Q: The target is a core-binding (CB) domain-containing protein from Eubacteriales, possibly just one domain of it: MIKSDDMTVNKLIEQYLDLKTNLAVSTKENYTHIYEKNIKDTKLGKSKVKDIKKMDIQAFYAYLFTKRNFCRGTIQLYQNILFPAFQMAVDNDIIRKNPCNGCMKEYTRGSMSSTKYPLWILGLKN

The starting binder is a nanobody: QVQLQESGGGLVQAGGSLRLSCAASGSIADFEWVGWYRQAPGKQREFVAISVSDDPSYAGSVKGRFTISRDNAKNTVYLQMNSLEPEDTAVYYCNVLLNLKEYWGQGTQVTVSA

Co-folded model of the target and the binder:
Amino acid sequence: MIKSDDMTVNKLIEQYLDLKTNLAVSTKENYTHIYEKNIKDTKLGKSKVKDIKKMDIQAFYAYLFTKRNFCRGTIQLYQNILFPAFQMAVDNDIIRKNPCNGCMKEYTRGSMSSTKYPLWILGLKN
Amino acid sequence: QVQLQESGGGLVQAGGSLRLSCAASGSIADFEWVGWYRQAPGKQREFVAISVSDDPSYAGSVKGRFTISRDNAKNTVYLQMNSLEPEDTAVYYCNVLLNLKEYWGQGTQVTVSA
Repeated sequence: MIKSDDMTVNKLIEQYLDLKTNLAVSTKENYTHIYEKNIKDTKLGKSKVKDIKKMDIQAFYAYLFTKRNFCRGTIQLYQNILFPAFQMAVDNDIIRKNPCNGCMKEYTRGSMSSTKYPLWILGLKN
Repeated sequence: QVQLQESGGGLVQAGGSLRLSCAASGSIADFEWVGWYRQAPGKQREFVAISVSDDPSYAGSVKGRFTISRDNAKNTVYLQMNSLEPEDTAVYYCNVLLNLKEYWGQGTQVTVSA
């Protein structure tokens, strides 16, 4: 099921949610609604898992934060979906590193005194 | 460590409106989602609405009639229910997620008479 080099992030998330037996039915249903509304039709969702880098996850979170005005807790919710899905991809040798690792540094509670927007949101280059 | 208390249920005629409230013991700004489920007699509990940072999603059967909202200053989540139908009769439950743990209220009864 998870062996394809052509696996999309959408397919990975869907398989992760289908396989997760220790989530309550309501949790799976809520995650599915969140995924369908705000991940499935995005560039991130349609991309191949093997092509996703940390910067792609950071750009997605920056989009949610700056364009959708999602609060920190909401960004954490997307991390709670994406991190274990990508960890499953690591565990199945589809990718070597989880691209979600470290992506929440800009959104932790301990950084309330520092207001930052990721600089790469809009495709800006150095 | 999150306590949820629903209120606002009751008996209403078809076509009427009710607003349900869910008061939380913690800051609702920290909740990863807030939502509503319902359970009619003899049926499984079913999804009604969820809101993630004021970005709502609804069950198809209630879309256009129900509105989820929140007031962070009052730590309260709302469900505005308009154009109620007898099929909306159920116990309505508040549902939230905090730190990967779901919390549920005790439920409030909504009864819609023909």

Where do they meet?

A: Mainly on two helical stretches of the target, Ser26 to Asn38 and Gly73 to Asn80, along with Arg68 and the loop after it. The target's Ile34 and Leu77 offer a hydrophobic patch, and its Lys37 and Arg68 a positively charged one. Numbering is sequential along each chain, with no antibody scheme. Every structure and every verdict on binding here is computed, not measured.

Q: The first trial changes the binder's Val52 to Lys, in CDR2. How does it compare with the start, our baseline?

A: It comes out far behind in the prediction. Valine rests against the target's Ile34, Thr74 and Leu77, whereas the lysine variant cannot be placed reliably. A long, charged side chain probably suits this largely nonpolar spot poorly.

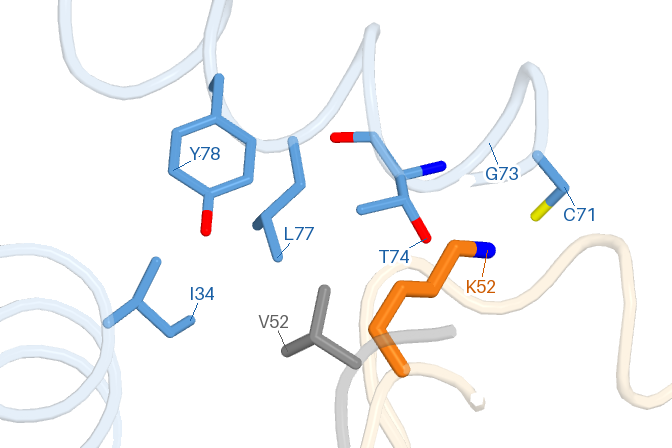
Val52 to Lys, laid onto the earlier pose, with the old side chain gray, the new one orange and target residues, including Ile34, Thr74 and Leu77, blue. Dashes in these pictures mark polar contacts in a single prediction; a bond that most other predictions lack is treated as absent in the text.

Q: What about Val52 to Ile?

A: That is also far inferior by the score. Isoleucine keeps the hydrophobic character and adds just one carbon, yet valine's contacts give way to an uncertain pose. Together, the two mutations suggest a space with little room to spare.

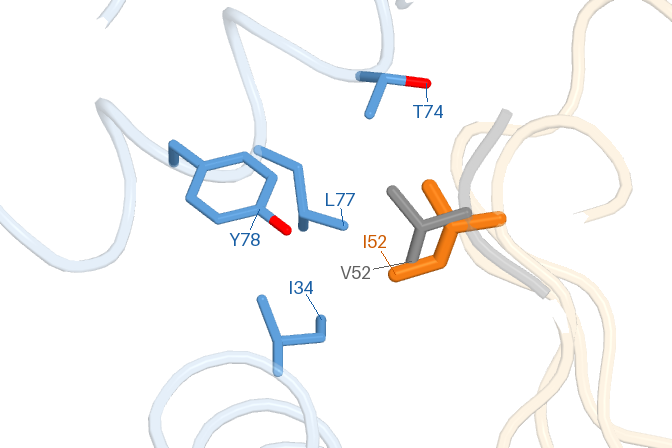
Val52 to Ile, beside the target's Ile34, Thr74, Leu77 and Tyr78.

Q: And Asn95 to Ile, in CDR3?

A: The prediction puts it far behind the baseline. Asparagine hydrogen-bonds to the target's Asn30, which an isoleucine side chain cannot do. No dependable complex emerges, perhaps because a polar group is left without its partner.

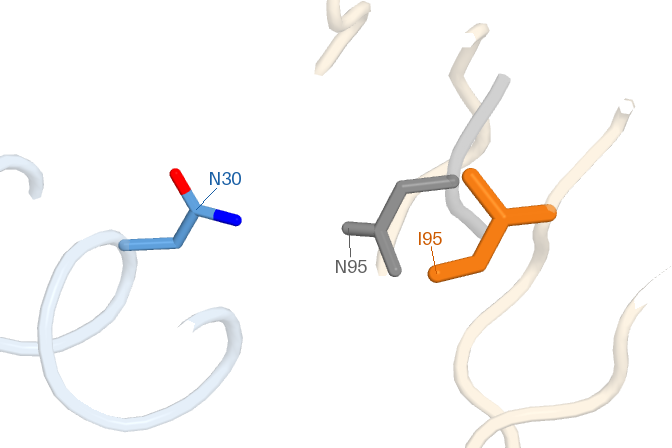
Asn95 to Ile, with the target's Asn30.

Q: How does Glu102 to Thr fare, in the same loop?

A: By the score it is much inferior. Glutamate hydrogen-bonds to the target's Ser26 and Thr27, including the backbone of Thr27, and lies against that residue. Threonine is probably too short to keep this network, although its model is too uncertain to show that.

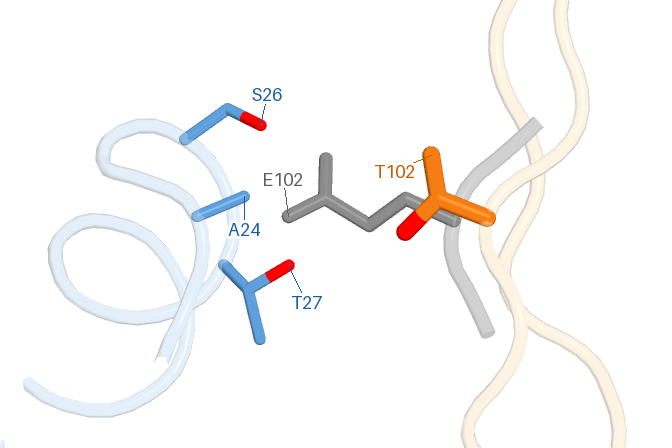
Glu102 to Thr, near the target's Ala24, Ser26 and Thr27.

Q: Back in CDR2, what does Ser53 to Pro do?

A: It comes out behind in the prediction. Serine touches the target's Phe70 and hydrogen-bonds to Thr74 and the backbone of Cys71. Proline lacks the hydroxyl and restricts the backbone, and either could explain why the variant has no settled placement.

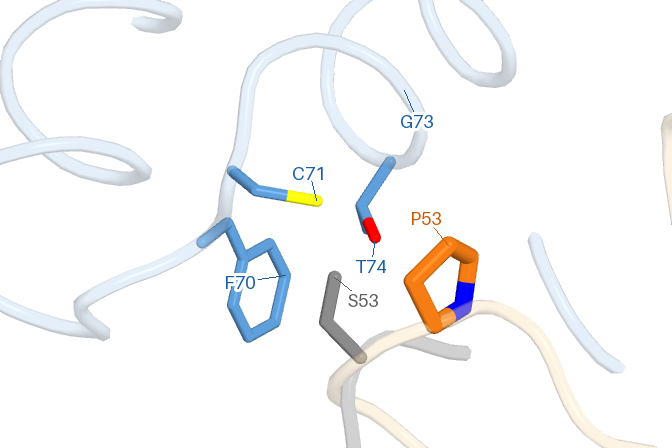
Ser53 to Pro, with the target's Phe70, Cys71, Gly73 and Thr74.

Q: And Ser53 to Glu?

A: This is far superior by the score and becomes the baseline. Glutamate keeps the hydrogen bonds to the target's Cys71 backbone and Thr74, still touches Phe70, and now also packs against Thr74. Meanwhile, the binder's Asp55 loses contact with Phe70. The longer side chain plausibly fills the site better while still accepting hydrogen bonds.

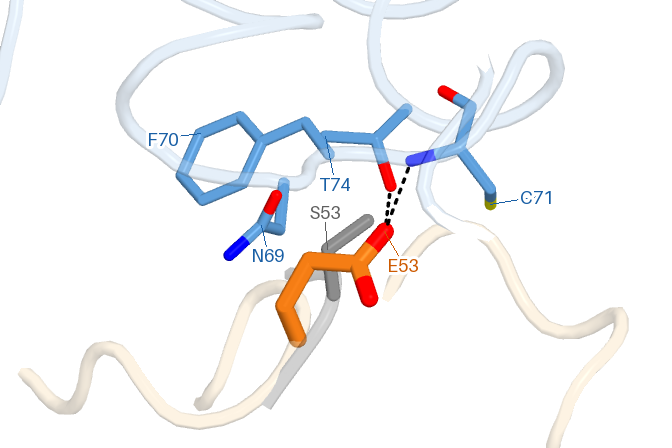
Ser53 to Glu, with the target's Asn69, Phe70, Cys71 and Thr74.

Q: From that baseline, what happens with Glu53 to Gly?

A: It falls far behind in the prediction. Glycine has no side chain to offer the target's Phe70, Cys71 or Thr74, and the pose becomes doubtful. With the proline result, this suggests that position 53 needs a side chain able to hydrogen-bond. Glu53 stays.

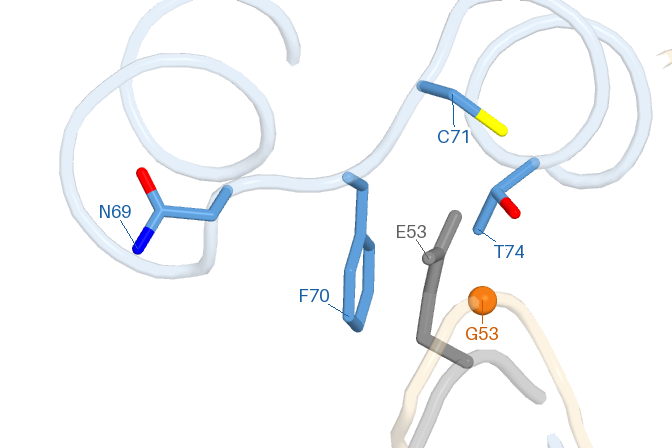
Glu53 to Gly, beside the target's Asn69, Phe70, Cys71 and Thr74.

Q: What about Trp33 to His, in CDR1?

A: The variant is far inferior by the score. Tryptophan spans both target helices, contacting Thr27, Asn30, Tyr31, Ile34 and Leu77. Histidine gives no trustworthy arrangement, presumably because its smaller, more polar ring cannot cover that surface.

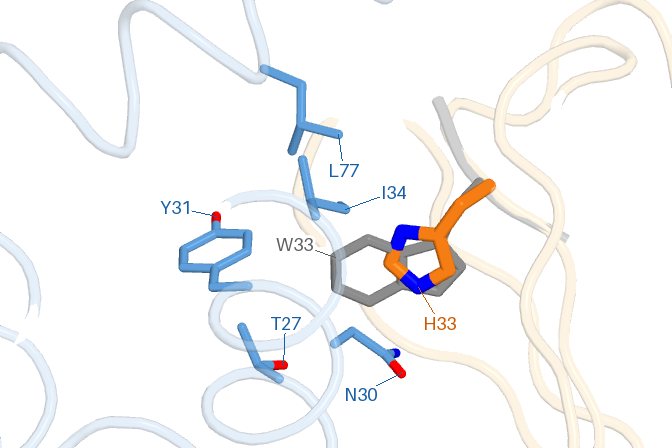
Trp33 to His, among the target's Thr27, Asn30, Tyr31, Ile34 and Leu77.

Q: How does Leu97 to Pro do, in CDR3?

A: It lands far behind the baseline in the prediction. Leucine only grazes the target's Leu77, so lost contact hardly explains why the variant cannot be placed with confidence. Proline may distort the loop.

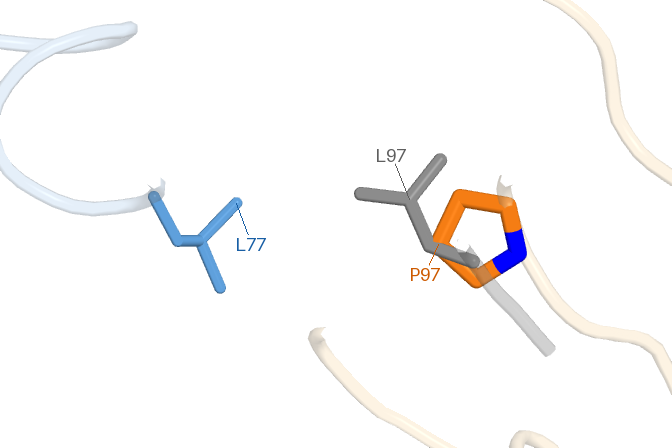
Leu97 to Pro, laid onto the earlier pose, with the target's Leu77.

Q: And Ile50 to Asp, in CDR2?

A: By the score, it is inferior by a wide margin. Isoleucine sits against the target's Asn30 and Ile34, while aspartate leaves the binding mode unresolved. Burying a charge beside Ile34 is likely to be costly.

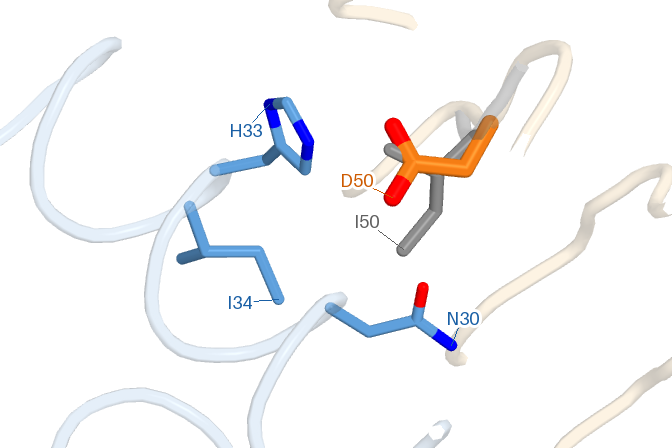
Ile50 to Asp, laid onto the earlier pose, with the target's Asn30, His33 and Ile34.

Q: What comes of Glu32 to Pro, in CDR1?

A: It comes out far behind in the prediction. Glutamate, which contacts the target's Leu77 in the starting design, lies against Gly73 in this baseline. The proline variant has no reliable pose, possibly because it strains the backbone next to the binder's Trp33.

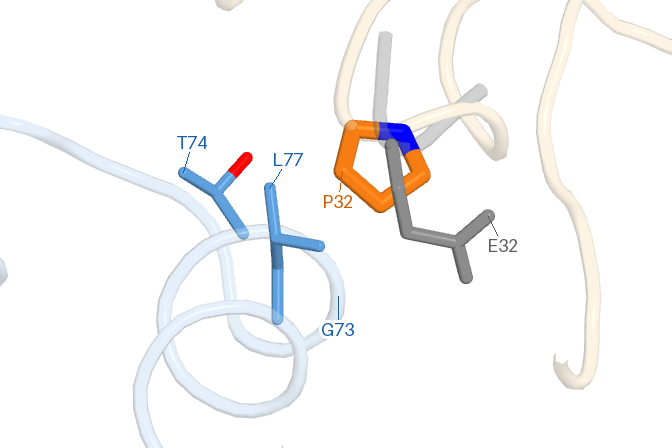
Glu32 to Pro, near the target's Gly73, Thr74 and Leu77.

Q: Next door, what about Trp33 to Leu?

A: That mutation is much inferior by the score. Tryptophan's broad contact with both target helices is replaced by no convincing fit. Since neither histidine nor leucine substitutes, the size and flat shape of the indole seem to matter beyond aromaticity or hydrophobicity alone.

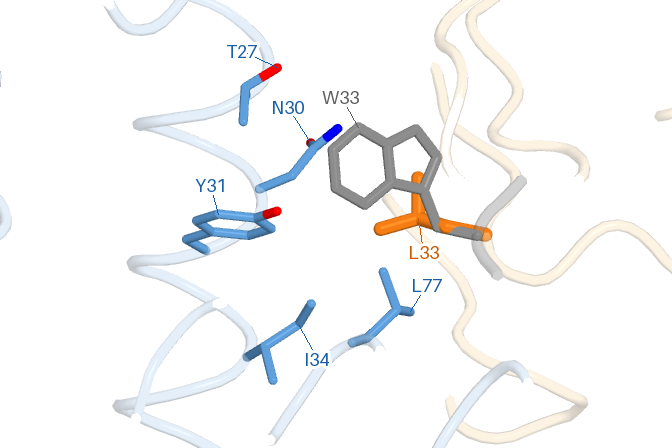
Trp33 to Leu, among the target's Thr27, Asn30, Tyr31, Ile34 and Leu77.

Q: How does Asp55 to Tyr turn out, in CDR2?

A: The prediction places it far behind. Aspartate lies against the target's Lys37, forms salt bridges with Lys37 and Arg68, and hydrogen-bonds to Asn38. Tyrosine instead hydrogen-bonds to Arg68 and leans on Arg68 and Phe70. That packing apparently cannot replace a negative charge in this basic patch.

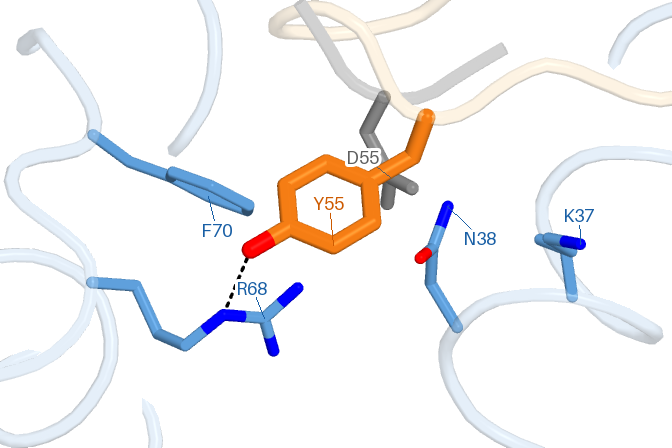
Asp55 to Tyr, with the target's Lys37, Asn38, Arg68 and Phe70.

Q: And its neighbour, Pro56 to Tyr?

A: It comes out far ahead in the prediction and joins Glu53 in the baseline. The residue's own contact, a hydrogen bond from its backbone to the target's Lys37, is unchanged. Around it, the binder's Asp54 gains a salt bridge with target Arg68 and the binder's Ser57 meets target His33, while Asp55 loses its salt bridge to Lys37. Removing proline may let CDR2 settle differently.

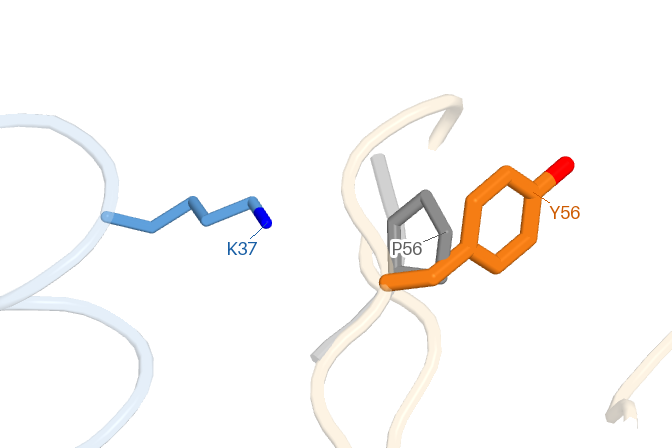
Pro56 to Tyr, with the target's Lys37.

Q: What does Leu97 to Tyr do, in CDR3?

A: It is far inferior to the new baseline by the score. Leucine still only brushes the target's Leu77, yet tyrosine leaves the docking uncertain. The contacts do not explain this, but both replacements at 97 fit a role for leucine in shaping CDR3.

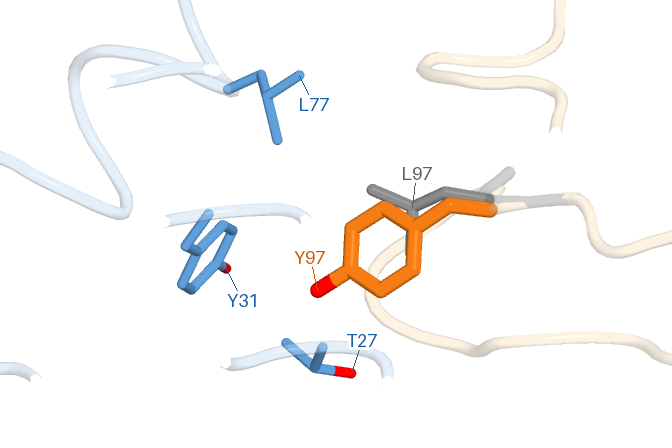
Leu97 to Tyr, near the target's Thr27, Tyr31 and Leu77.

Q: Further along CDR3, what about Leu100 to Phe?

A: This one is superior by the score and is carried forward. Leucine contacts the target's Asn80, whereas phenylalanine lies against Gln76 and Leu77. The ring may cover the hydrophobic patch better, even though the binder's Glu32 loses its packing against target Gly73.

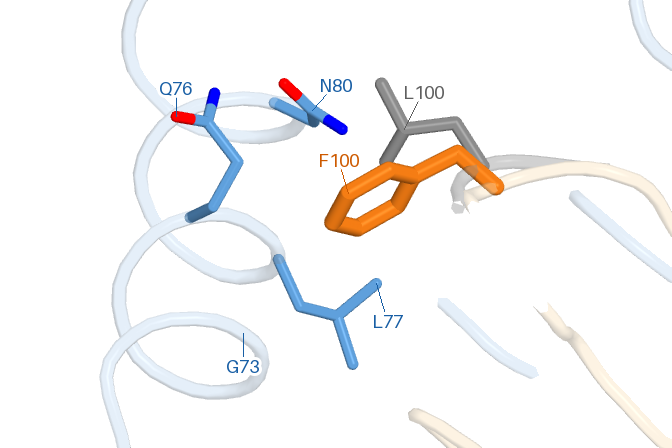
Leu100 to Phe, with the target's Gly73, Gln76, Leu77 and Asn80.

Q: And Tyr56 to Asn, in CDR2?

A: The two come out about level in the prediction, so Tyr56 stays. Asparagine keeps the backbone hydrogen bond to the target's Lys37. This supports the idea that the earlier gain comes from removing proline more than from adding a ring.

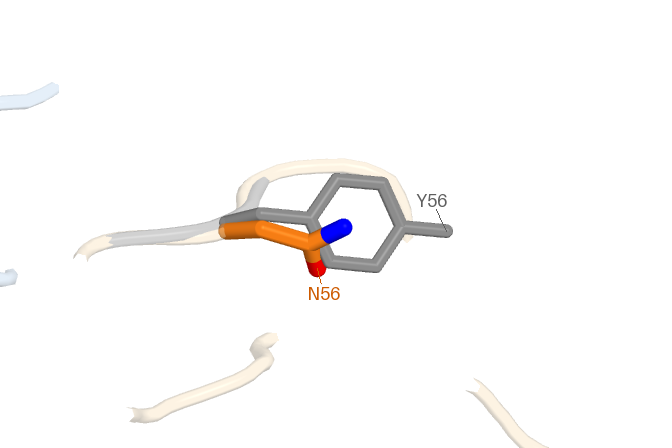
Tyr56 to Asn, with no target residue close enough to be drawn.

Q: How does Glu32 to Ser fare, in CDR1?

A: It is far inferior by the score. Both residues make only glancing contact with the target's Gly73 and Leu77. The binder's Phe100 even gains contact with target Asn80, and its Glu102 gains packing against target Thr27 and a hydrogen bond to that residue's backbone. The contacts leave this loss unexplained.

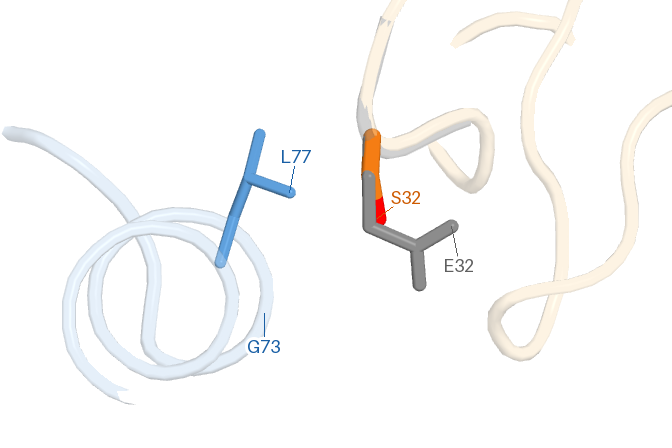
Glu32 to Ser, with the old binder laid onto the new pose beside the target's Gly73 and Leu77.

Q: Which design is best overall?

A: The one carrying Ser53 to Glu, Pro56 to Tyr and Leu100 to Phe. It comes out far ahead of the start in the prediction, with a confidently modelled interface. Its sequence is: QVQLQESGGGLVQAGGSLRLSCAASGSIADFEWVGWYRQAPGKQREFVAISVEDDYSYAGSVKGRFTISRDNAKNTVYLQMNSLEPEDTAVYYCNVLLNFKEYWGQGTQVTVSA

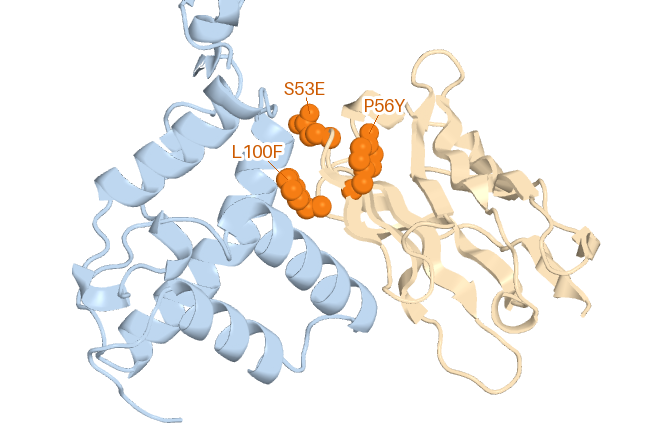
The whole final complex, with the target pale blue, the binder pale orange and the side chains that differ from the start as orange spheres.

Q: So what does this target want from a binder?

A: The predictions favor a closely fitted hydrophobic core over the target's Ile34 and Leu77: the binder's broad Trp33, nonpolar Ile50 and compact Val52, with an aromatic ring at 100 alongside. The framework's Tyr37, Phe47 and Trp104 also contact the target, though no trial tests them.

Around that core they favor matched polar groups. The binder's Glu53 pairs with target Cys71 and Thr74, its Asp54 and Asp55 with target Arg68, its Asn95 with target Asn30, and its Glu102 with target Ser26 and Thr27. Binder position 56 makes contact through its backbone and accepts tyrosine or asparagine.

They disfavor charge at binder positions 50 or 52, extra bulk at 52, a smaller residue at 33, and proline at 32, 53, 56 or 97. They also go against giving up the hydrogen-bonding side chains at 53 and 95 or the acids at 55 and 102. Glu32 and Leu97 are best kept as well, since every replacement tried comes out far behind in the prediction, however lightly these two touch the target.